The starting design is a 63-residue minibinder made of three helices, set against dihydrofolate reductase from Cytophagales. It lays its first and third helices against the target and leaves the second facing away.

Target, dihydrofolate reductase: MKITAIVAVDKNGAMGVENRLLCHLPDDLKFFKERTLGKTVIMGRRTFESIGKPLPNRYNIILTRQSTYEVDNCLIKHSIPECIDTLETLRGKDEEVFIIGGASIFEQTLAKWDKIILTVIDHEFTEADAFFPNFEAIYNNNSKGGGWNSKKLLLNHTIDERHKYSYSVYEICRDRRYTSKQSQIRQFQFI

Binder, starting design: MKKMTIDKAIDSMAQRVMRAQPETKEDALAYMKELFEEYKKYNPELTEEDFNKAVKLYFFFTK

The predicted pose of the binder on its target:
């Protein structure tokens, strides 16, 4: 099973403010739809409630500790292992699954990600209160990033009449052969 | 014996119906009911709520 985090951040890794997106980027939303269409998306309860409805033509899984939480046309799960077990049983071990937030879900799933699709907005939103985990280490591809050893630019988007800010989209991949014991040794600095 | 957790039993029933590839919703439900009665023999704690969860799970992935 391939686990992909997909997110839009500012220059400092900020994702949102008061349970809202930082800004409106309609072409990035179109890109998000195209990459996730027909796939499984996993999100926290707050993220779902901010979206307001299930994402069309996708298998929507809401992760929450609330045992009685139910939403029509969504699957409710209560832990990441439970989520993965069901998906491997019913979708298979080669399925690509998307983690779409929020911050708590990204934190809980970080160790399991194989790939990140990262939109970086050319602006700093100083009011932001939600942040993508390990952004600097992952984005700068340094030895502290946990084996994120590949960063590929997928597109650049300029400012236009519908986009107040320019942005770039990256695909960042992990090779797990480099993330285990060697990563721990190399991250330790002696001065 | 087949002493599985309730969650694993639900997933297993949904998987078996998916693999059978029933032609109609009625065929899917009939097979699910047959599996539910079979699974209760080894997991007597299974309830009608668990059956309904297996049905929901099946249709969630086959729509």
């Amino acid at each position: 099973m391939k686990i992909t985090a997909i997110v839009a951040v500012d220059k400092n890794g900020a994702m949102g403010v008061e349970n809202r997106l930082l800004c409106h980027l309609p072409d990035d939303l179109k890109f998000f739809k195209e990459r996730t269409l027909g796939k499984t998306v996993i999100m926290g309860r707050r993220t779902f409630e901010s979206i307001g409805k299930p994402l069309p033509n996708r298998y929507n899984i809401i992760l929450t500790r609330q045992s009685t939480y139910e939403v029509d046309n969504c699957l409710i799960k209560h832990s990441i292992p439970e989520c993965i077990d069901t998906l491997e049983t019913l979708r298979g071990k080669d399925e690509e699954v998307f983690i779409i937030g929020g911050a708590s879900i990204f934190e809980q799933t970080l160790a399991k990600w194989d790939k990140i699709i990262l939109t970086v907005i050319d602006h700093e939103f100083t009011e932001a209160d939600a942040f993508f985990p390990n952004f600097e280490a992952i984005y700068n591809n340094n030895s502290k990033g946990g084996g994120w050893n590949s960063k590929k630019l997928l597109l650049n988007h300029t400012i236009d009449e519908r986009h107040k800010y320019s942005y770039s989209v990256y695909e960042i991949c992990r090779d797990r052969r480099y993330t285990s014991k060697q990563s721990q040794i190399r991250q330790f600095q002696f001065i | 014996m087949k002493k599985m957790t309730i969650d694993k039993a639900i997933d297993s029933m949904a998987q078996r119906v998916m693999r059978a590839q029933p032609e109609t919703k009625e065929d899917a439900l009939a097979y699910m009911k047959e599996l539910f009665e079979e699974y209760k023999k080894y997991n007597p704690e299974l309830t009608e709520e668990d059956f309904n969860k297996a049905v929901k799970l099946y249709f969630f992935f086959t729509k």

The site has two parts. One is a target helix running from Glu82 to Arg91, with Leu90 at its center; the other is a neighboring patch formed by Tyr59, Asn60, Cys74 and Leu75. The binder's helix 1 lies along the target helix. There, Asp11 hydrogen-bonds to target Thr86, Gln15 hydrogen-bonds to the backbone of target Thr89, and Ala14 and Met18 rest against target Leu90. Binder Asp7 is less comfortable, since its negative charge sits close to target Glu82, which is also negative. Helix 3 supplies the greasy part of the interface: Leu57 touches target Leu75, Thr86 and Leu90, Phe60 covers Tyr59, Asn60, Cys74 and Leu75, and Phe61 reaches Tyr59, Leu75, Leu87, Leu90 and Arg91. Structures and affinity effects alike are computed here; however plausible, they are predictions and not measurements.

The first variant makes one edit, Tyr42 to Ala, in helix 2 of the binder. It is expected to enhance affinity, and it becomes the running best. Neither the old tyrosine nor the new alanine has a lasting contact with the target, so the interface does not explain the gain. The edit trades a large aromatic side chain for a very small one at a position away from the site.

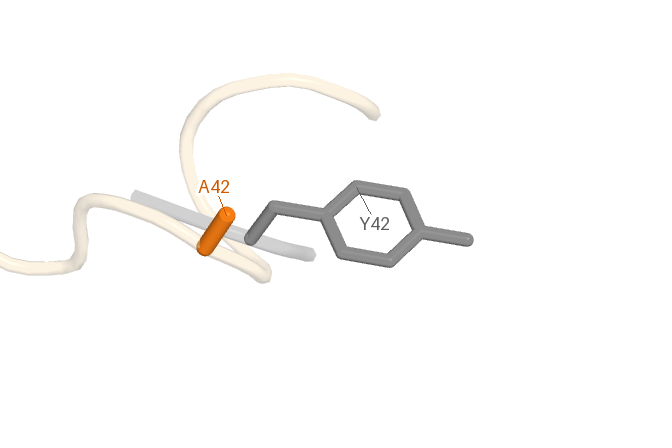
Close-up of the binder edit Tyr42 to Ala, with the old side chain in gray and the new one in orange; no target residue, which would be blue, is close enough to be drawn. These views use one predicted model apiece and draw its polar contacts as dashes; the text follows the consensus of the predictions, so the two can differ.

The next variant combines Asp7 to Ala, Phe60 to Leu and Lys63 to Ile. A large loss of affinity is predicted, and the running best stays as it is. In that design Asp7 sits near target Glu82, Phe60 covers the Tyr59 to Leu75 patch, and Lys63 only grazes Tyr59 and Asn73. The variant has no dependable predicted placement, so its new contacts cannot be read. Leucine has no aromatic ring to replace that of Phe60, which may contribute, but the three edits are not separated.

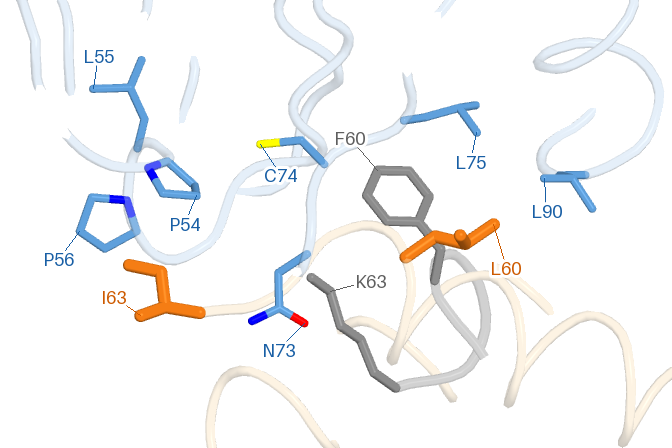
Close-up of the binder edits Phe60 to Leu and Lys63 to Ile, with target residues including Asn73, Cys74, Leu75 and Leu90.

Another variant carries Asp7 to Gly, Met18 to Arg, Phe61 to Lys and Lys63 to Thr. It is expected to reduce affinity greatly, so nothing is carried forward. Before the edits, Met18 lies against target Leu90, and Phe61 spans Tyr59, Leu75, Leu87, Leu90 and Arg91. Two of the edits put positive charge where the binder had nonpolar side chains facing leucines, a likely mismatch. Removing the negative charge at position 7 does not rescue the combination, though its own effect stays hidden.

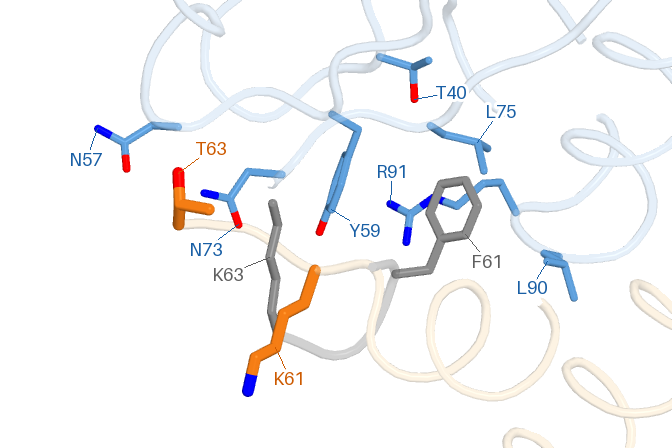
Close-up of the binder edits Phe61 to Lys and Lys63 to Thr, laid onto the earlier design's pose, with target residues including Tyr59, Leu75, Leu90 and Arg91.

Next comes Ile6 to Thr, alone, near the start of helix 1. Predicted affinity is essentially unchanged, and the running best is kept. Position 6 has no steady contact with the target before or after, which fits an edit that makes the side chain more polar without touching the interface.

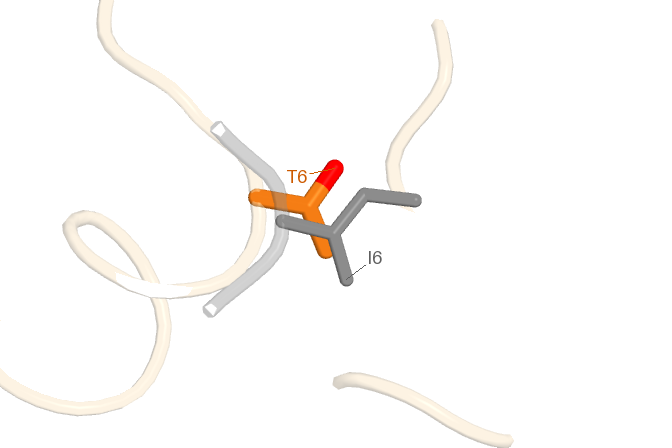
Close-up of the binder edit Ile6 to Thr, with no target residue close enough to be drawn.

A further variant pairs Gln15 to Ala with Lys63 to Gln. A gain in affinity is predicted, and both edits enter the running best. On paper the interface gets thinner: Gln15 gives up its hydrogen bond to the backbone of target Thr89, Ala15 only brushes Thr89 and Leu90, and neighboring Ala14 has a lighter touch on Leu90. Gln63 has no steady contact. The listed contacts therefore do not account for the gain. Possibly a small nonpolar side chain sits more easily here than a polar one that must be buried, but the edit at 63 may also matter.

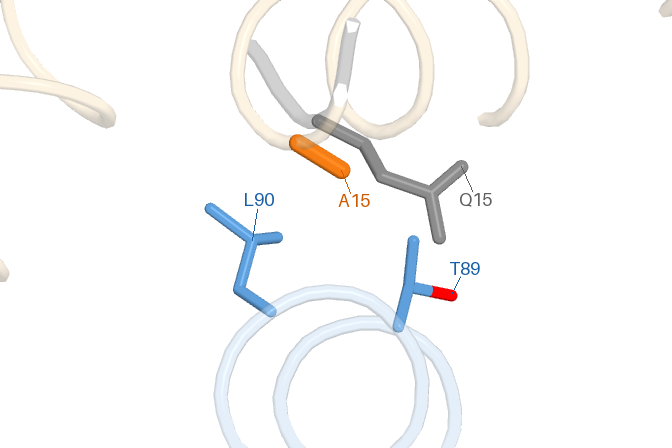
Close-up of the binder edit Gln15 to Ala beside target residues Thr89 and Leu90.

The following variant makes Asp11 to His and Phe61 to Ser. Affinity is expected to fall sharply, and the running best stands. There, Asp11 hydrogen-bonds to target Thr86 and also touches Thr89 and Leu90, while Phe61 fills the space among Leu75, Leu87 and Leu90. Serine is small and polar, so it probably cannot replace that broad nonpolar contact. How much of the loss belongs to histidine at 11 is unknown.

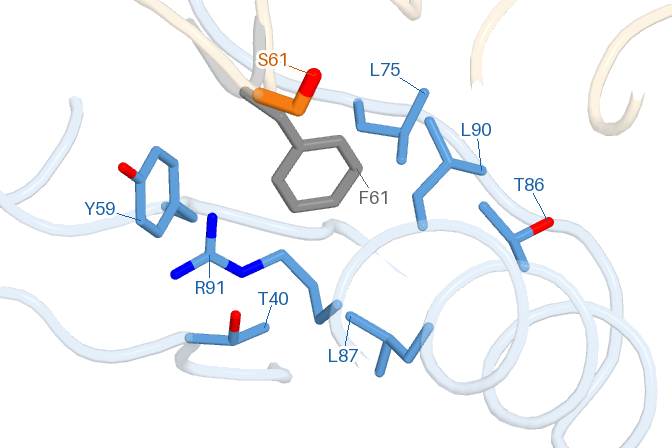
Close-up of the binder edit Phe61 to Ser, laid onto the earlier design's pose, with target residues including Tyr59, Leu75, Leu87, Leu90 and Arg91.

Ala14 to Met is tried by itself in the middle of helix 1. The prediction is a large loss, and the alanine stays. Ala14 makes only a light contact with target Leu90, yet this lone edit leaves the binder without a trustworthy placement. Methionine is nonpolar, so polarity is not the obvious problem; its extra length more likely asks for room that the close approach of the two helices does not offer.

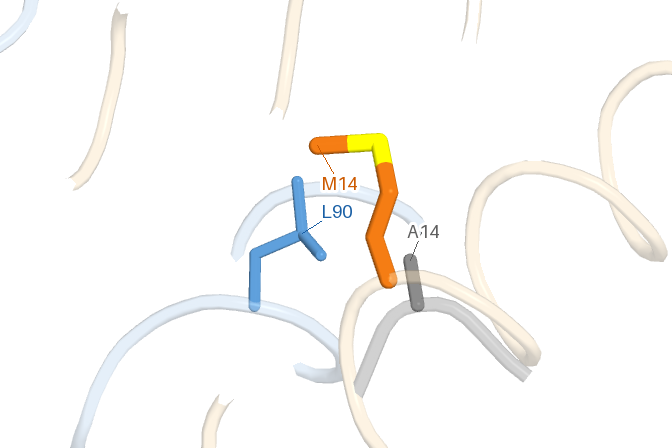
Close-up of the binder edit Ala14 to Met beside target residue Leu90.

Three edits come together in the next variant: Ser12 to Val, Glu23 to Lys and Glu37 to Pro. It is expected to enhance affinity, and all three join the running best. Ser12 has no steady contact, whereas Val12 lightly touches target Thr89. Lys8, itself unedited, now hydrogen-bonds to Thr89. Positions 23 and 37 stay clear of the target. The added contacts at Thr89 may help, but the gain cannot be assigned to any one edit.

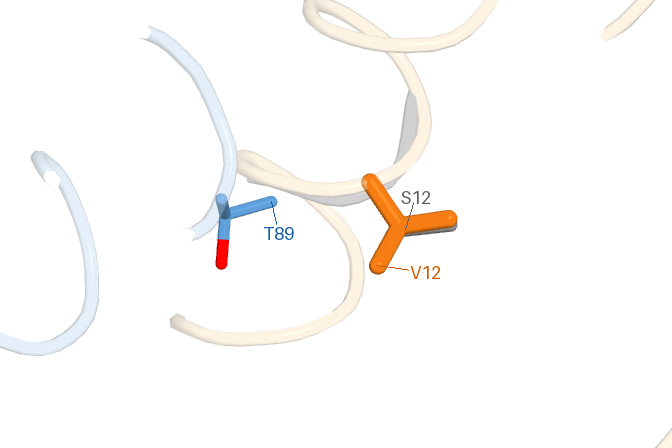
Close-up of the binder edit Ser12 to Val beside target residue Thr89.

Ala14 to Glu is then combined with Phe60 to Leu. A large predicted loss follows, and neither edit is kept. Ala14 sits lightly on target Leu90, and Phe60 now covers Asn73 as well as Tyr59, Asn60, Cys74 and Leu75. Glutamate is both larger than alanine and charged, a poor match for a leucine neighbor, while leucine at 60 again removes an aromatic ring. Either could contribute, and the pair does not say which dominates.

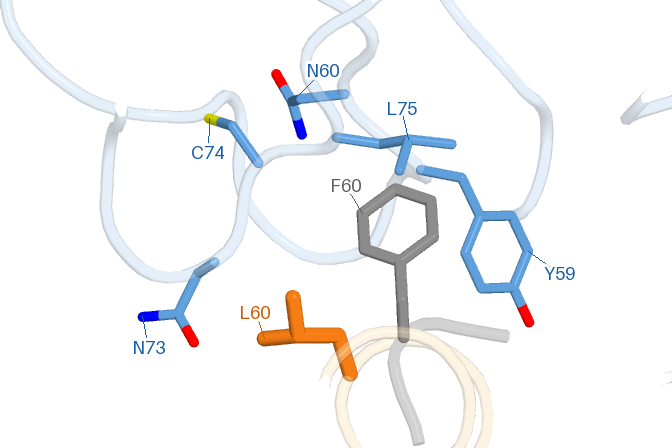
Close-up of the binder edit Phe60 to Leu, laid onto the earlier design's pose, with target residues Tyr59, Asn60, Asn73, Cys74 and Leu75.

The next variant holds Lys8 to Leu, Val12 to Ile, Leu57 to Asp and Phe60 to Tyr. It is expected to reduce affinity greatly, and the running best remains. In that design, Leu57 touches target Leu75, Thr86 and Leu90, and Lys8 hydrogen-bonds to Thr89. The plainest suspect is aspartate at 57, which brings a negative charge to a spot lined by two leucines. The other three edits are not cleared by that inference.

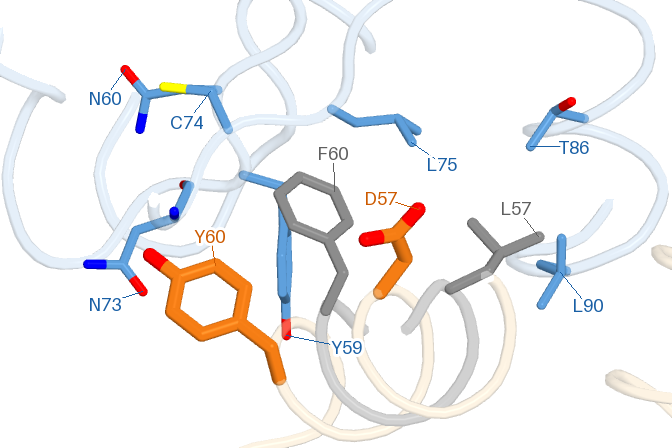
Close-up of the binder edits Phe60 to Tyr and Leu57 to Asp, laid onto the earlier design's pose, with target residues including Tyr59, Cys74, Leu75, Thr86 and Leu90.

Another variant tries Ala15 to Phe, Leu57 to Ile and Phe61 to Tyr. A large loss in affinity is predicted, so none of them is retained. Here the new contacts can be read. Phe15 gains a fuller contact, touching target Thr89 and Leu90, but Ile57 keeps only Leu90, and Tyr61 keeps Tyr59, Leu90 and Arg91 while losing Leu75 and Leu87. Asp11 and Met18 also lose their contacts with Leu90. The large ring at 15 may push its surroundings away, so that more contact at one position costs contact at several others.

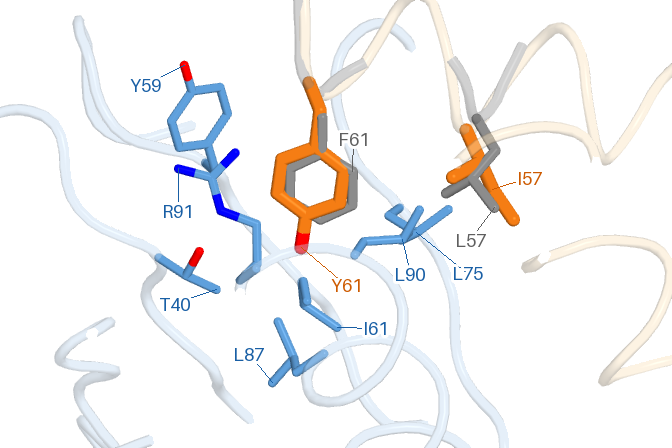
Close-up of the binder edits Phe61 to Tyr and Leu57 to Ile, with target residues including Tyr59, Leu75, Leu87, Leu90 and Arg91.

Lys8 to Leu, Leu57 to Phe and Phe60 to Tyr form the next combination. Affinity is again expected to drop heavily, and the running best is unchanged. Leucine at 8 cannot supply a side-chain hydrogen bond to target Thr89 as lysine does, which is one plausible cost. Phe57 stays nonpolar but is bulkier than leucine, and Tyr60 keeps the ring but adds a polar group. With no reliable placement, their shares cannot be divided.

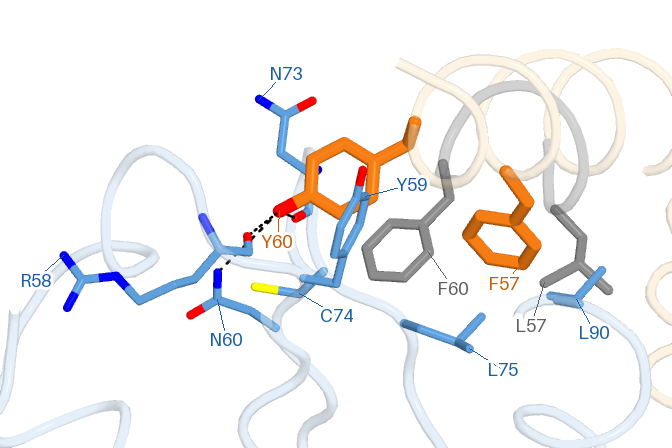
Close-up of the binder edits Phe60 to Tyr and Leu57 to Phe, with target residues including Tyr59, Asn60, Cys74, Leu75 and Leu90.

A variant with Asp11 to Arg, Phe60 to Asp and Phe61 to Lys follows. It carries a large predicted loss, and the earlier residues stay. Two adjacent phenylalanines that cover target Tyr59, Leu75 and Leu90 both become charged, which probably spoils the nonpolar half of the interface. Arg11 also replaces the aspartate that hydrogen-bonds to Thr86, although its separate effect is not isolated.

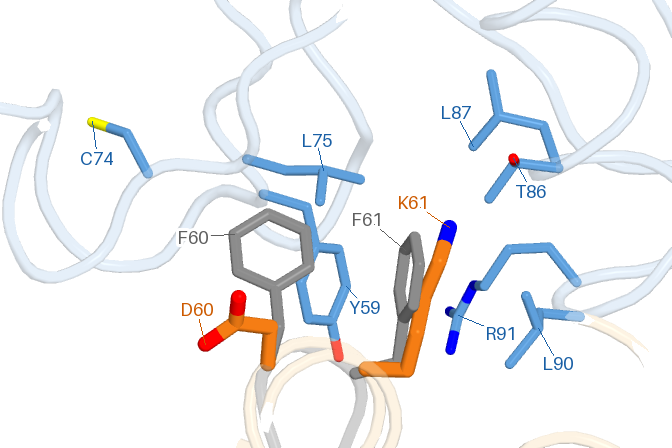
Close-up of the binder edits Phe61 to Lys and Phe60 to Asp, laid onto the earlier design's pose, with target residues including Tyr59, Leu75, Leu87, Leu90 and Arg91.

Next, Ala14 to Gly, Phe60 to Leu and Phe61 to Ala are made together. The expected result is much weaker affinity, and the running best holds. All three side chains shrink. The binder probably loses too much nonpolar surface over target Tyr59, Leu75 and Leu90, chiefly where alanine replaces the broad ring of Phe61, but no single edit can be blamed.

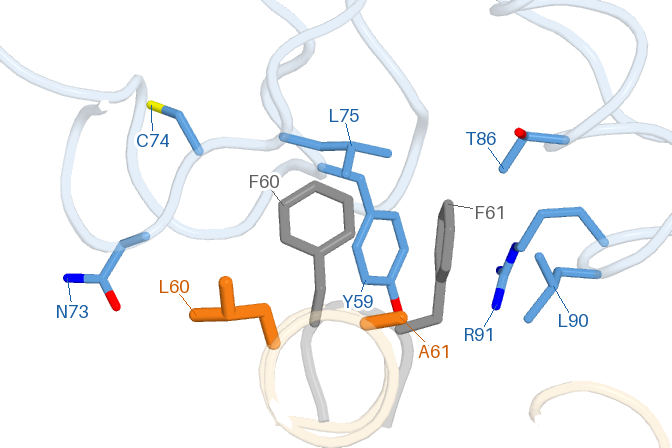
Close-up of the binder edits Phe60 to Leu and Phe61 to Ala, laid onto the earlier design's pose, with target residues including Tyr59, Cys74, Leu75, Leu90 and Arg91.

Lys8 to His, Met18 to Phe and Phe61 to Met make up another variant. It is expected to reduce affinity by a large margin, and nothing changes in the running best. Methionine at 61 remains nonpolar but lacks the flat aromatic ring that meets target Tyr59, Leu75, Leu87, Leu90 and Arg91, so greasiness alone may not be enough. The edits at 8 and 18 alter contacts with Thr89 and Leu90 and could share the blame.

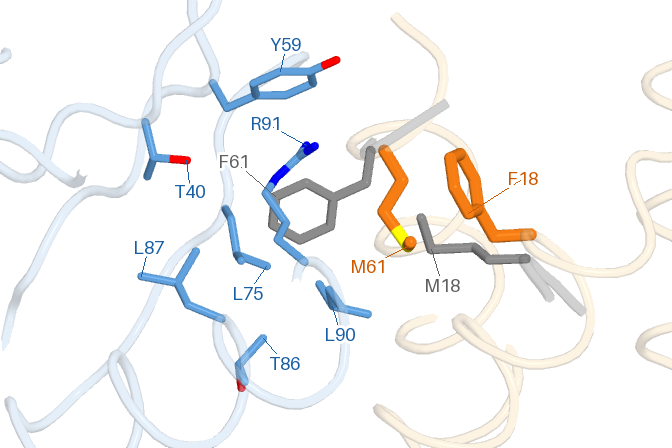
Close-up of the binder edits Phe61 to Met and Met18 to Phe, with target residues including Tyr59, Leu75, Leu87, Leu90 and Arg91.

Gln21 to Lys is a lone edit in the loop after helix 1. Predicted affinity holds level, and glutamine is kept. Neither side chain has a steady contact with the target, so the added positive charge probably lies too far from the site to matter much.

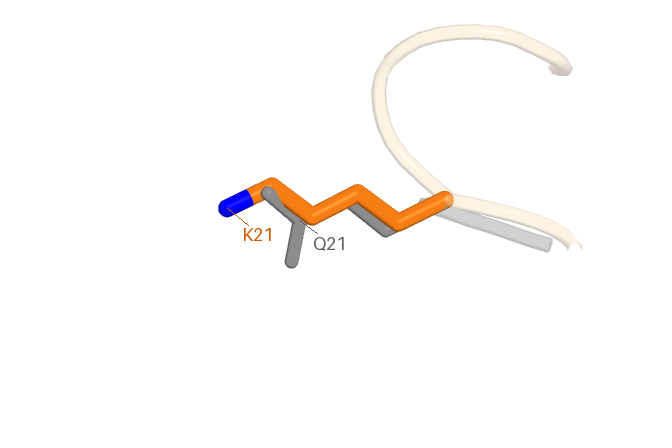
Close-up of the binder edit Gln21 to Lys, with no target residue close enough to be drawn.

The next variant brings in Val12 to Ile, Ala15 to Ile, Leu57 to Tyr and Phe61 to Tyr. A large predicted loss results, and the running best is left alone. Before the edits, Val12 and Ala15 lie against target Thr89, and Leu57 and Phe61 meet around Leu75 and Leu90. Three of the four edits add bulk to side chains already at the interface, and crowding is a reasonable guess. The placement is too uncertain to test it.

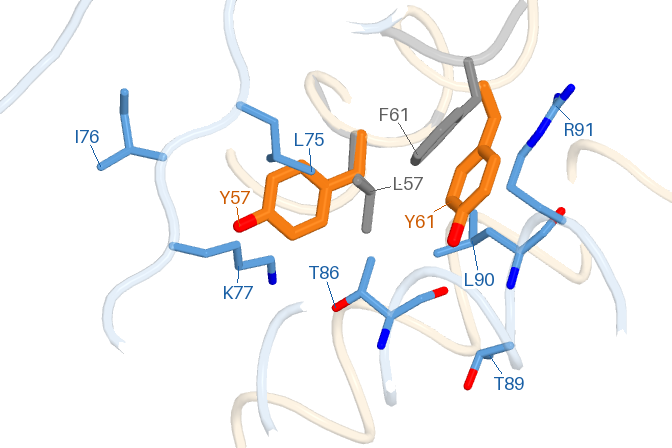
Close-up of the binder edits Phe61 to Tyr and Leu57 to Tyr, laid onto the earlier design's pose, with target residues including Leu75, Thr86, Thr89, Leu90 and Arg91.

Asp7 to Lys, Met18 to Leu, Lys53 to Glu and Thr62 to Ala arrive together. A gain in affinity is predicted, and all four edits are carried forward. At position 7 a like charge near target Glu82 becomes an opposite one, and Lys7 forms a salt bridge with it; that is the most plausible source of the gain. Leu18 touches Leu90 more lightly than Met18 did, but Ala15 now rests on Leu90, Arg19 hydrogen-bonds to the backbone of Thr89, and Gln63 touches Tyr59. Positions 53 and 62 make no steady contact. The four edits are never separated.

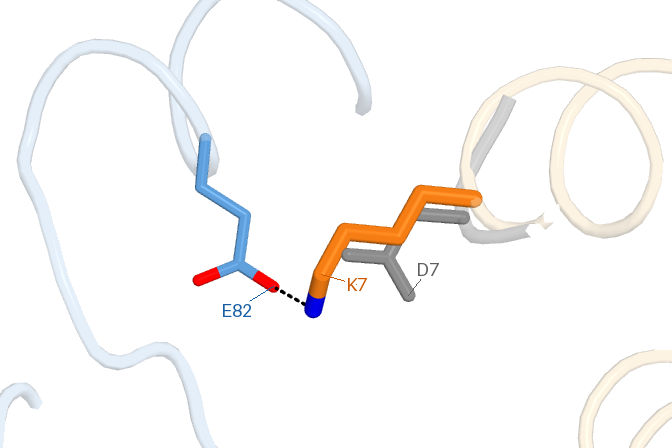
Close-up of the binder edit Asp7 to Lys beside target residue Glu82.

This last variant is the best design overall, with a large predicted gain in affinity over the starting design. It combines Tyr42 to Ala, Gln15 to Ala, Lys63 to Gln, Ser12 to Val, Glu23 to Lys, Glu37 to Pro, Asp7 to Lys, Met18 to Leu, Lys53 to Glu and Thr62 to Ala.

Binder, final design: MKKMTIKKAIDVMAARVLRAQPKTKEDALAYMKELFPEYKKANPELTEEDFNEAVKLYFFFAQ

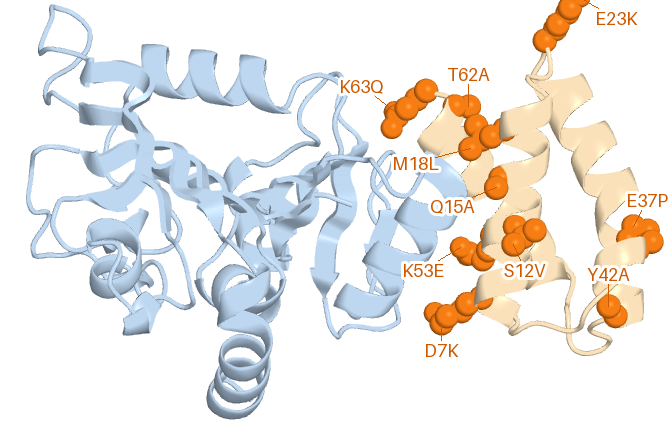
The whole final complex, with the target in pale blue, the binder in pale orange and the side chains that differ from the start as orange spheres.

What this target wants, as far as the predictions go, is a nonpolar helix 3 and a slim helix 1 with well-placed polar ends. On helix 3, they favor leucine at 57 and phenylalanine at 60 and 61, against target Tyr59, Leu75 and Leu90. Every replacement tried at these three positions, whether charged, smaller or tyrosine, falls in a variant with a large predicted loss, though always alongside other edits. On helix 1, small side chains are favored at 14 and 15. The evidence is firmest against methionine at 14, which was tested alone; larger residues at 15 fail only in combinations.

Charge is best matched to its neighbor. Lysine at 7 suits target Glu82, while aspartate at 11 and lysine at 8 keep hydrogen bonds to Thr86 and Thr89, and their replacements appear only in losing combinations. Position 18 seems to accept leucine, but arginine and phenylalanine there come with losses. Away from the interface, edits can be neutral, as at 6 and 21, or helpful without a visible reason, as at 42. The predictions favor keeping the aromatic pair and the slim face of helix 1, and avoiding charge or added bulk where the binder meets Leu75 and Leu90.